# Fitting an antibody to the strands and loops of Hfq

The site on Hfq, an RNA-binding protein from Alphaproteobacteria, posed a problem of mixed chemistry. Its strands and loops set hydrophobic side chains beside arginines, an aspartate and exposed backbone. A binder had to cover the oily parts while leaving partners for the polar groups.

Target sequence: MDSHNVQDVFLSHLHTKRTPVTVFLMNGIRLLGTIDSFDKFSLVLRRDRHSQIVYKHTISTIVPLTVVQLFERQGSPQQGRTLSLRS

Starting antibody Fv: VH: EVQLVESGGGLVQPGGSLRLSCAASGFTIRSNFMSWVRQAPGKGLEWVSLIVPYYGLTYYADSVKGRFTISRDNSKNTLYLQMNSLRAEDTAVYYCAREGVLDDYFALDVWGQGTLVTVSS VL: DIQMTQSPSSLSASVGDRVTITCQASQDVGYSLNWYQQKPGKAPKLLIYDASSLYTGVPSRFSGSGSGTDFTFTISSLQPEDIATYYCQQAYQIKVTFGQGTKVEIK

Predicted complex (target, then binder):
């Protein structure tokens, strides 16, 4: 069982950097905004006019509007290594 | 000045292939949502395809899925539409358009002048 | 798919008249509704985005309103250069769809 959570790393990066994203839903709807917060089941997508809850099970793809670099190898894997991201 | 210029339209037989080009100036194709929209003679506008910034995910209208391929060459700042297995109903003026993000809303804010594709025997 | 229905399909009006075009979406699209102008033989031009915001360089006689499923486009005082076909377009889905168009002519 893969125990790392690439979803949480991805969402945390987008949230921390306030990266604009397009969230594509399974039914073909697209939502533009920034990720204001998230938990296990949902995220809050913020736009200038409003915020909305989006349930993760309805999401097809999240497309950042800038290049996202989640991992930068800086040596051998070690416990406690900080994720290094370039932007 | 922001500009889009399509080329590559012409007369082609049913079942044939054609590649349309769209050269962009004043902005970079790589960093923008880019679309193809077509208009059959005397008819309304029909969205054909979209490519997203950077990552290059593509989307297609059901009527062209499997036959058309949107792509770009970032070094030439040029968008393409490869059209295969052409049918008479694909006859249209094909517009290249940028889908801008305006105040967090999508709109087709830059259009080329279009290139005519005629599919006829 | 979201169907967009414009009314009327065509209209004739005099210079100076107020012109109103309506657009109805088959489902709620929020404010994600755009208006385009297309003159014969020319590409469409964006006039209004997010239901009511005027695109840069567009004359103030053009306006839009509405949300959800019902939208209105208005030309407050029709000018000769406004002869065109006008299209509404939902931008709520990836598969954007256009209304069938409204042809505006001068009497």
């Amino acid at each position: 069982m893969d125990s790392h959570n690439v979803q949480d790393v991805f969402l945390s990066h987008l949230h921390t950097k306030r990266t604009p994203v397009t969230v594509f839903l399974m039914n073909g709807i697209r939502l533009l905004g920034t990720i204001d917060s998230f938990d296990k089941f949902s995220l809050v997508l913020r736009r200038d006019r409003h915020s909305q809850i989006v349930y993760k099970h309805t999401i097809s793809t999240i497309v950042p509007l800038t290049v996202v670099q989640l991992f930068e190898r800086q040596g051998s894997p070690q416990q406690g290594r900080t994720l290094s991201l370039r932007s | 000045e922001v500009q889009l210029v399509e080329s590559g339209g012409g007369l082609v037989q049913p079942g044939g292939s054609l590649r349309l080009s769209c050269a962009a100036s004043g902005f970079t194709i790589r960093s923008n949502f880019m679309s193809w929209v077509r208009q059959a003679p005397g008819k309304g506008l029909e969205w054909v395809s979209l490519i997203v910034p950077y990552y290059g995910l593509t989307y297609y209208a059901d009527s062209v899925k499997g036959r058309f391929t949107i792509s770009r060459d970032n070094s030439k700042n040029t968008l393409y539409l490869q059209m295969n297995s052409l049918r008479a109903e694909d006859t249209a003026v094909y517009y290249c358009a940028r889908e801008g993000v305006l105040d967090d809303y999508f709109a087709l804010d830059v259009w080329g002048q279009g290139t005519l594709v005629t599919v006829s025997s | 798919d979201i169907q967009m229905t414009q009314s009327p399909s065509s209209l004739s009006a005099s210079v100076g008249d107020r012109v109103t075009i309506t657009c109805q979406a088959s489902q709620d699209v929020g404010y994600s509704l755009n208006w385009y102008q297309q003159k014969p033989g020319k590409a469409p031009k964006l006039l209004i985005y997010d239901a009511s915001s005027l695109y840069t360089g567009v004359p103030s006689r053009f306006s839009g309103s509405g949300s959800g499923t019902d939208f209105t486009f208005t030309i407050s005082s029709l000018q000769p250069e406004d002869i065109a076909t006008y299209y509404c377009q939902q931008a709520y889905q990836i598969k954007v769809t256009f209304g069938q168009g409204t042809k505006v002519e001068i009497k």

All structures and binding effects here came from computation, and none was measured. Residues are numbered sequentially along each chain. A script chose the swaps, applying each set to the current lead, which at first was the starting Fv.

## Step 1: Heavy Asp104 to Gln

With Gln in place of heavy Asp104, predicted binding stayed level. This CDR-H3 aspartate had touched target Leu32 and hydrogen-bonded to the backbone of target Asp48, close to that residue's like charge. Gln kept both contacts, shed the charge and reached target Arg47. Relieving the repulsion was apparently not enough, and the swap was dropped.

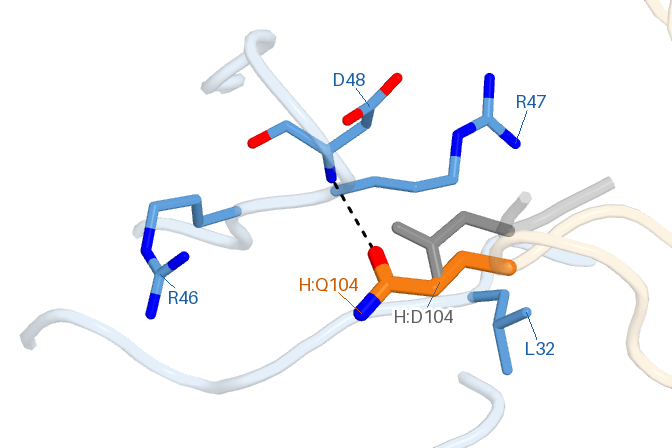
Heavy Asp104 to Gln, with the old side chain gray, the new one orange and target Leu32, Arg46, Arg47 and Asp48 blue. The close-ups each come from a single predicted structure, whose polar contacts are dashed; a bond that most other predictions lack is treated as absent in the text.

## Step 2: Light Tyr92 to Arg and Val96 to Ala

As a result of these CDR-L3 swaps, predicted affinity was neither gained nor lost. Like Tyr, light Arg92 lay against target Ile29 and paired backbone to backbone with target Arg30, a bond that needs no particular side chain. Light Ala96 gave up only a glancing contact with target Arg30. Neither swap was kept.

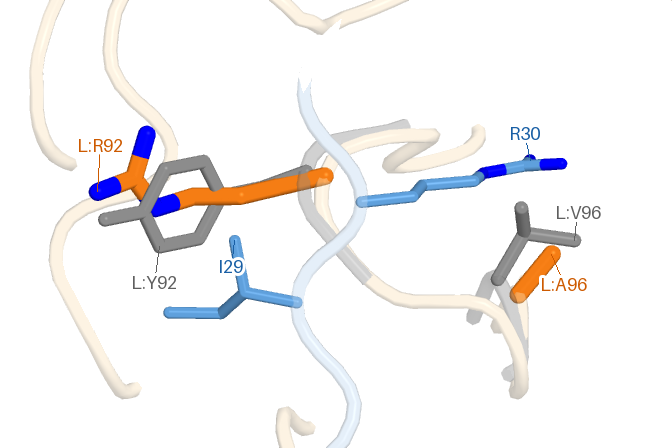
Light Tyr92 to Arg and Val96 to Ala beside target Ile29 and Arg30.

## Step 3: Heavy Tyr55 to Phe and light Val96 to Ile

Against the current lead, this variant's modelled hold was neither firmer nor looser. Heavy Tyr55, in CDR-H2, had rested on target Pro64 and hydrogen-bonded to the backbone of target Thr66 and Val68. Phe, lacking the hydroxyl, lost these contacts and met target Leu83 and Ser84 instead, perhaps in compensation. Light Ile96 still only grazed target Arg30. The lead stood.

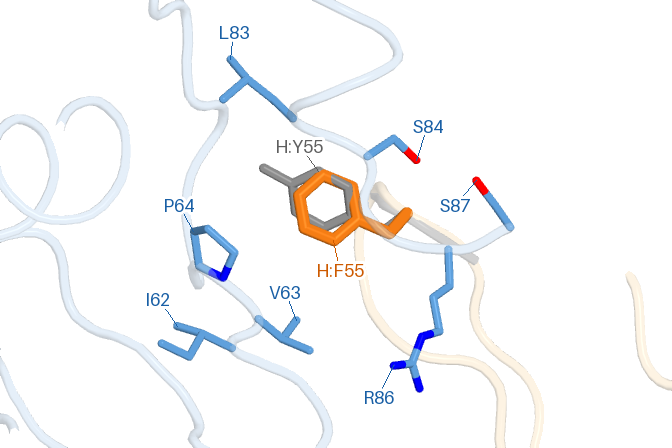
Heavy Tyr55 to Phe, with the old binder laid onto the new pose, near target Val63, Pro64, Leu83 and Ser84.

## Step 4: Heavy Arg30 to Tyr, Phe33 to Val and Glu99 to His, with light Ile94 to Pro

The complex bearing these swaps was predicted to be far looser than the lead's, and they were discarded. No reliable pose emerged, so only the old contacts offered clues. Heavy Arg30 had merely brushed target Val67, but heavy Phe33 had covered target Leu65, and heavy Glu99 had formed a salt bridge with target Arg30. Light Ile94 had packed against target Phe24, Gly28 and Arg30 and paired with the Gly28 backbone. Proline has no amide hydrogen to donate, though no single swap could be blamed.

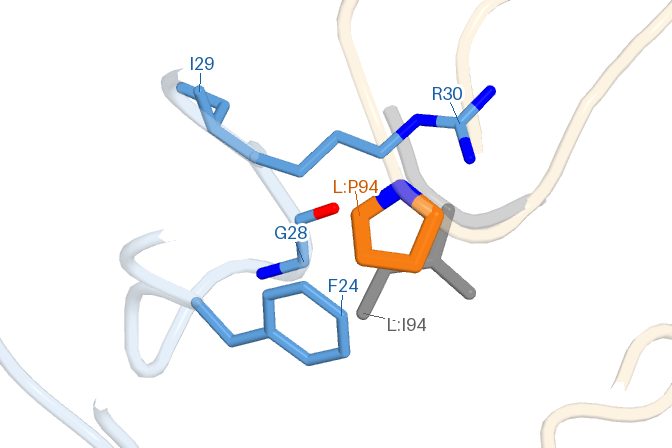
Light Ile94 to Pro, laid onto the earlier design's pose, with target Phe24, Gly28, Ile29 and Arg30.

## Step 5: Heavy Phe106 to Asp and light Tyr92 to Leu

With these swaps in place, predicted binding fell, and the lead stood. The pose was too uncertain to read. Heavy Phe106, in CDR-H3, had lain across target Arg30 and Leu32, where a short, charged Asp would cover little hydrophobic surface. That seemed the likelier cause, since light position 92, beside target Ile29, had already accepted Arg.

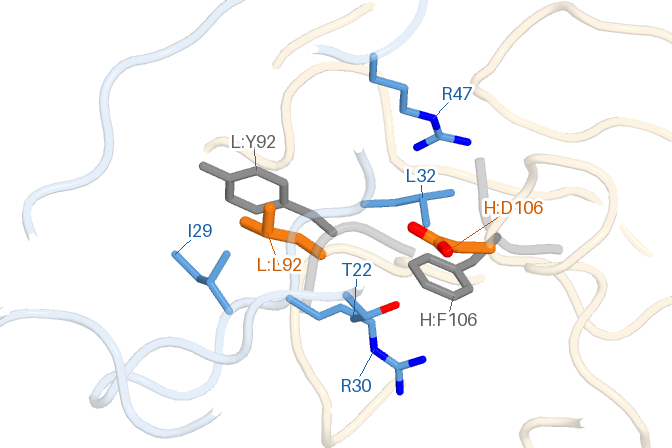
Light Tyr92 to Leu and heavy Phe106 to Asp, with target Thr22, Ile29, Arg30, Leu32 and Arg47.

## Step 6: Light Tyr92 to Arg and Gln93 to Phe

As a result of this pair, predicted affinity was gained, and the variant became the current lead. Light Arg92 preserved the tyrosine's contacts. Light Phe93 lay on target Gly28 and Ile29 as Gln had, though without its hydrogen bond to target Arg30, while heavy Asp104 picked up target Arg47. A ring may suit the flat surface that a glycine leaves open. Step 2 also pointed toward Phe93, but that swap was never tested alone.

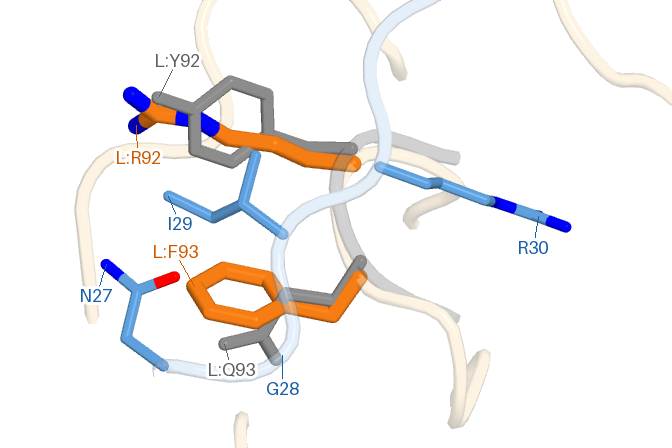
Light Gln93 to Phe and Tyr92 to Arg along target Asn27, Gly28, Ile29 and Arg30.

## Step 7: Heavy Glu99 to Ala and light Ile94 to Asn

Judged against the new lead, this variant's computed hold was far looser, and it was set aside. It had no dependable pose. Ala could not replace the salt bridge from heavy Glu99 to target Arg30, and Asn put a polar amide where light Ile94 had met target Phe24. These positions had also changed together in step 4, so their effects remained entangled.

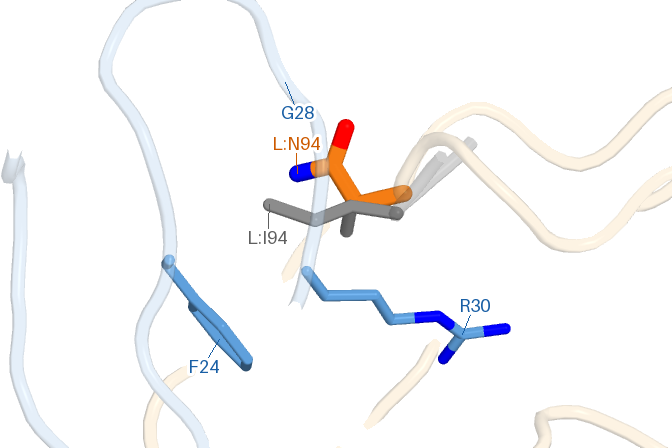
Light Ile94 to Asn, laid onto the earlier design's pose, with target Phe24, Gly28 and Arg30.

## Step 8: Light Arg92 to Leu

The complex bearing light Leu92 was likely no different in stability from the lead's. Leu kept the packing on target Ile29 and the backbone pairing with target Arg30, suggesting that this position worked mainly through its main chain. That strengthened the suspicion of heavy Asp106 in step 5. Arg92 stayed.

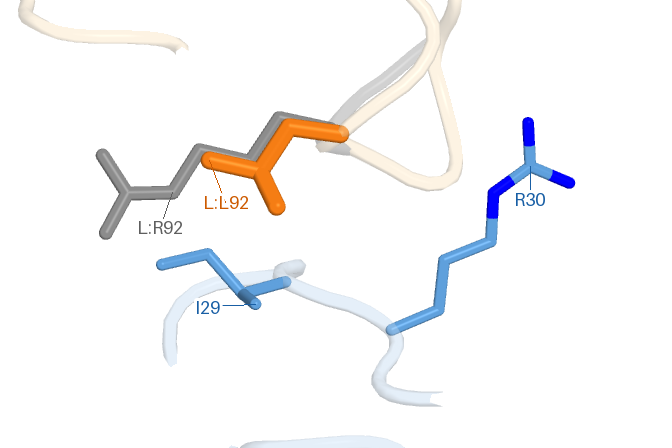
Light Arg92 to Leu beside target Ile29 and Arg30.

## Step 9: Heavy Pro53 to Leu, Tyr55 to Leu and Tyr105 to Glu, with light Val96 to Ser

With these swaps in place, modelled binding stayed level. Heavy Leu53 reached target Val63 and Leu65, which Pro had scarcely approached, while heavy Leu55 traded the tyrosine's loop contacts for target Val63. Heavy Glu105 turned a faint contact with target Arg47 into a salt bridge, and light Ser96 remained peripheral. Gains and losses may have cancelled, and nothing was carried forward.

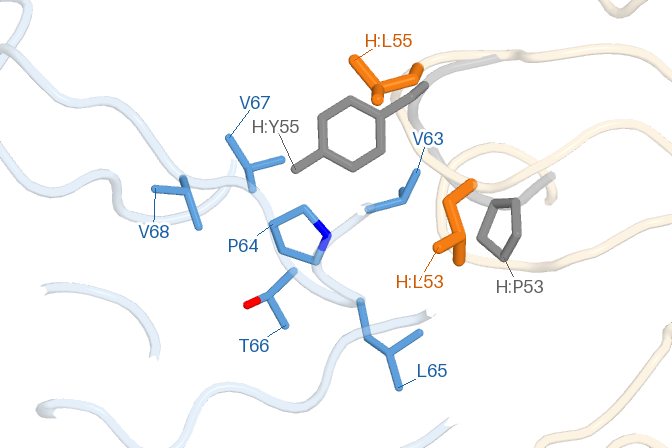
Heavy Tyr55 to Leu and Pro53 to Leu along target Val63 through Val68.

## Step 10: Heavy Leu50 to Thr

As a result of heavy Leu50 to Thr, computed affinity was neither gained nor lost. This CDR-H2 leucine had only skimmed target Arg30, and the smaller Thr made no lasting contact. The pose shifted and heavy Val52 left target Phe24, at no evident cost. Leu50 was retained.

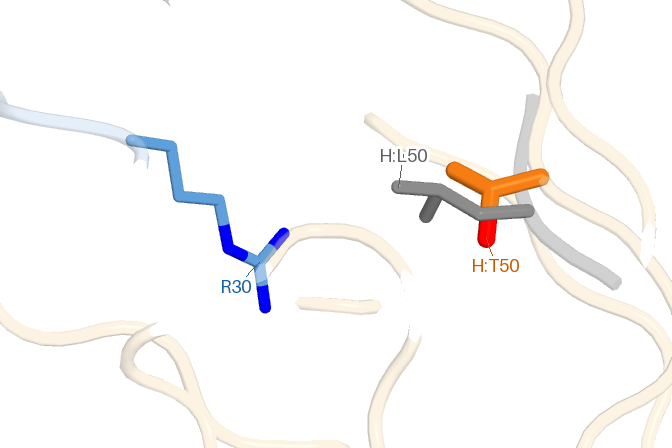
Heavy Leu50 to Thr near target Arg30.

## Step 11: Heavy Glu99 to Tyr

Compared with the lead, the heavy Tyr99 variant's predicted hold was far looser, and it was rejected. The salt bridge to target Arg30 vanished, and the bulky, neutral ring found no steady partner. Heavy Tyr54 also lost target Leu65, and heavy Val101 lost target Leu32. This lone swap suggested that Glu99 anchored the interface, which could also account for steps 4 and 7.

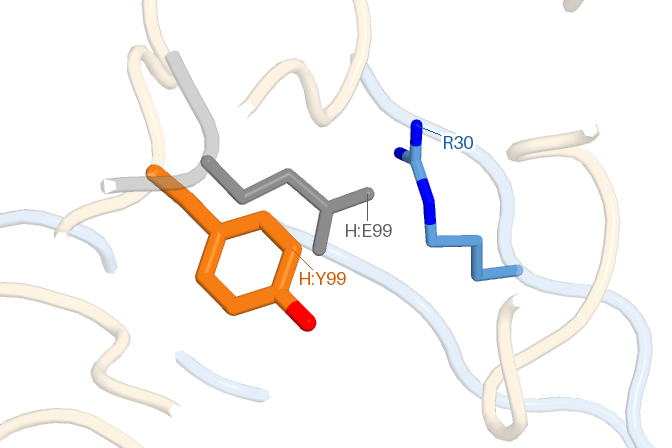
Heavy Glu99 to Tyr near target Arg30.

## Step 12: Heavy Tyr54 to His, Tyr55 to Phe and Phe106 to Met, with light Phe93 to Leu

The complex bearing these swaps was likely about as tight as the lead's. Heavy His54 kept target Thr66 and Val67 but lost Leu65, and heavy Phe55 disengaged. Heavy Met106 covered target Arg30 and Leu32 as Phe had. Light Leu93 kept target Ile29, lost Gly28 and made a backbone hydrogen bond to Arg30. Positions 106 and 93 thus seemed to accept other hydrophobic side chains. The lead was unchanged.

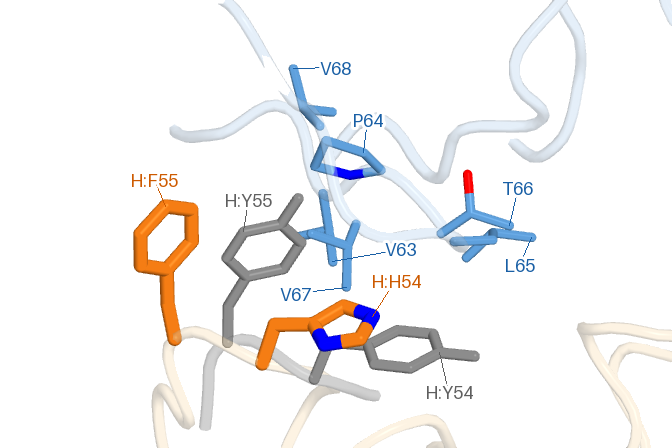
Heavy Tyr54 to His and Tyr55 to Phe along target Val63 through Val68.

## Step 13: Heavy Asp104 to Leu

With heavy Leu104 in place, predicted binding rose, giving a new lead. Asp had touched target Arg47, whereas Leu made no steady contact, so the residue's own contacts did not explain the gain. Elsewhere, heavy Leu102 settled onto target Pro20 and Leu65, and heavy Phe33 onto target Phe24. CDR-H3 may have seated differently. Charge removal alone seemed insufficient, given the level result with Gln.

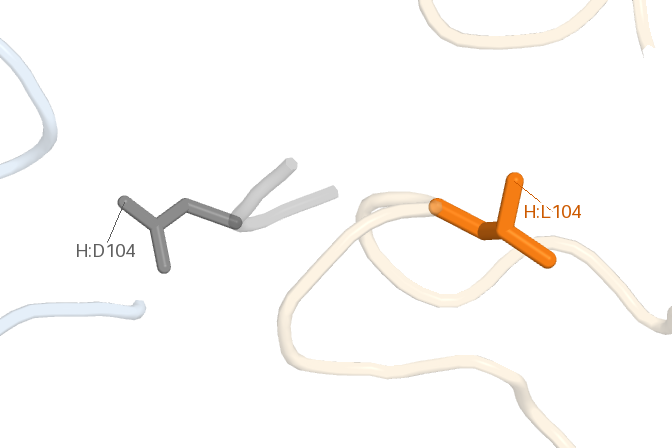
Heavy Asp104 to Leu, with the old binder laid onto the new pose and no target residue close enough to draw.

## Step 14: Heavy Phe33 to Asn and Phe106 to Trp, with light Ala91 to Glu and Arg92 to Tyr

As a result of these swaps, much predicted affinity was lost, and the lead stood. Heavy Phe33 had covered target Thr22, Phe24 and Leu65, whereas Asn only grazed target Arg30. Heavy Trp106 kept the old contacts and added target Leu31, while light Glu91 and Tyr92 kept their backbone bonds to target Arg30. The pose shifted. Lost hydrophobic cover at position 33 was a plausible cause, as was crowding by Trp or Glu.

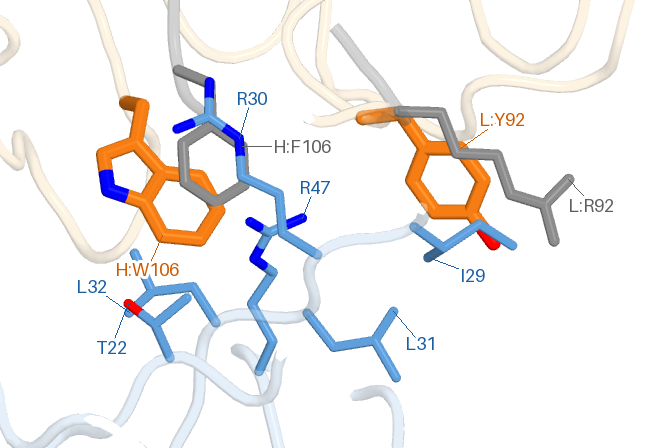
Heavy Phe106 to Trp and light Arg92 to Tyr, with target Thr22, Ile29 through Leu32, and Arg47.

## Step 15: Heavy Leu102 to Val and light Phe93 to Gln

Judged against the lead, this variant's modelled hold was far looser, and both swaps were dropped. The shorter heavy Val102 no longer reached target Pro20 or Leu65. Light Gln93 regained a backbone hydrogen bond to target Arg30 but lost the packing on target Gly28 and Ile29. The result fitted a preference for hydrophobic bulk at light 93, although the two effects were not separated.

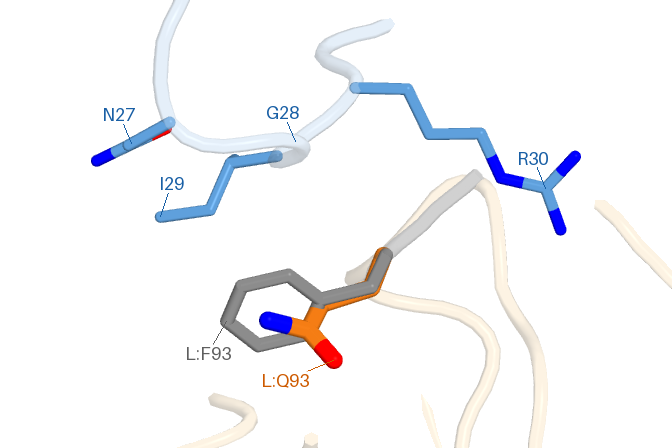
Light Phe93 to Gln along target Asn27, Gly28, Ile29 and Arg30.

## Step 16: Heavy Val101 to Ile, Leu102 to Ile and Tyr105 to Arg, with light Ile94 to Thr

The complex bearing these swaps was likely tighter than the lead's, and all were kept. Heavy Ile101 held target Leu32 and Leu65 as Val had. Heavy Ile102 lost target Pro20 and Leu65, so those contacts appeared dispensable. Heavy Arg105 left target Leu32 and replaced the tyrosine's hydrogen bond to target Asp48 with a salt bridge, despite lying against the like-charged target Arg47. Heavy Leu104 now packed on that arginine and made a backbone hydrogen bond to it.

Light Thr94 packed less widely than Ile but kept target Phe24 and the backbone pairing with target Gly28. It also added a hydrogen bond to that glycine's backbone, presumably through its hydroxyl. The new polar bonds may have helped, but no swap could be credited alone.

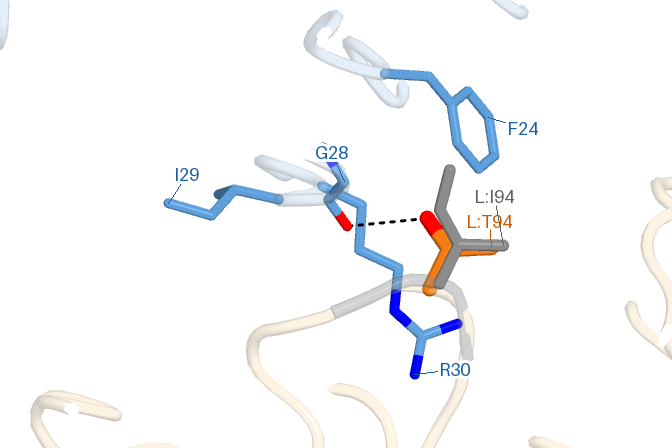
Light Ile94 to Thr beside target Phe24, Gly28, Ile29 and Arg30.

## The resulting design

The step 16 variant was the best overall, with a confidently modelled interface and predicted binding far stronger than at the start. It carried heavy Ile101, Ile102, Leu104 and Arg105, and light Arg92, Phe93 and Thr94.

Final sequence: VH: EVQLVESGGGLVQPGGSLRLSCAASGFTIRSNFMSWVRQAPGKGLEWVSLIVPYYGLTYYADSVKGRFTISRDNSKNTLYLQMNSLRAEDTAVYYCAREGIIDLRFALDVWGQGTLVTVSS VL: DIQMTQSPSSLSASVGDRVTITCQASQDVGYSLNWYQQKPGKAPKLLIYDASSLYTGVPSRFSGSGSGTDFTFTISSLQPEDIATYYCQQARFTKVTFGQGTKVEIK

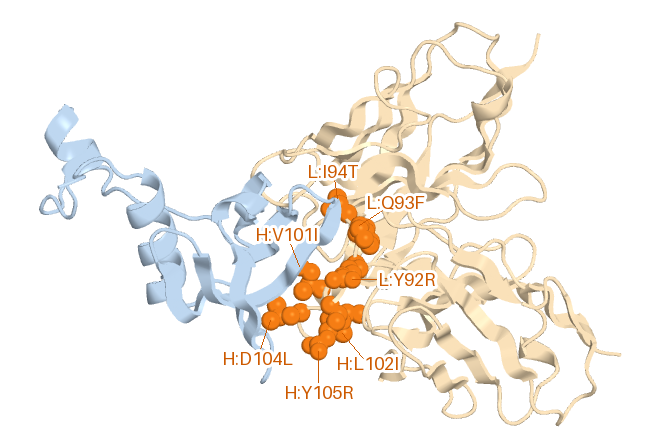
The whole final complex, with the target pale blue, the binder pale orange and side chains that differ from the start as orange spheres.

## What this site asks of a binder

The predictions favored an acidic partner for target Arg30, supplied by heavy Glu99. Every variant lacking it was predicted to bind far more weakly. Alongside it, light residues 91, 92 and 94 bonded through their backbone to the target strand from Gly28 to Arg30. Light 92 accepted Tyr, Arg or Leu, light 93 did best with hydrophobic Phe or Leu, and light 94 worked with the β-branched Ile or Thr.

The predictions also favored hydrophobic cover over target Leu32 and Leu65, from Phe at heavy 33, Val or Ile at heavy 101, and Phe or Met at heavy 106. Near target Arg47 and Asp48, Leu was preferred to Asp at heavy 104, and Arg at heavy 105 belonged to the best combination. Changes at heavy 50, 53, 54 and 55 and light 96 came with little predicted effect.

The clearest thing to avoid was losing Glu99. Small or polar residues at heavy 33, Asp at heavy 106, and Pro or Asn at light 94 also warranted caution, though each was tested only alongside other swaps.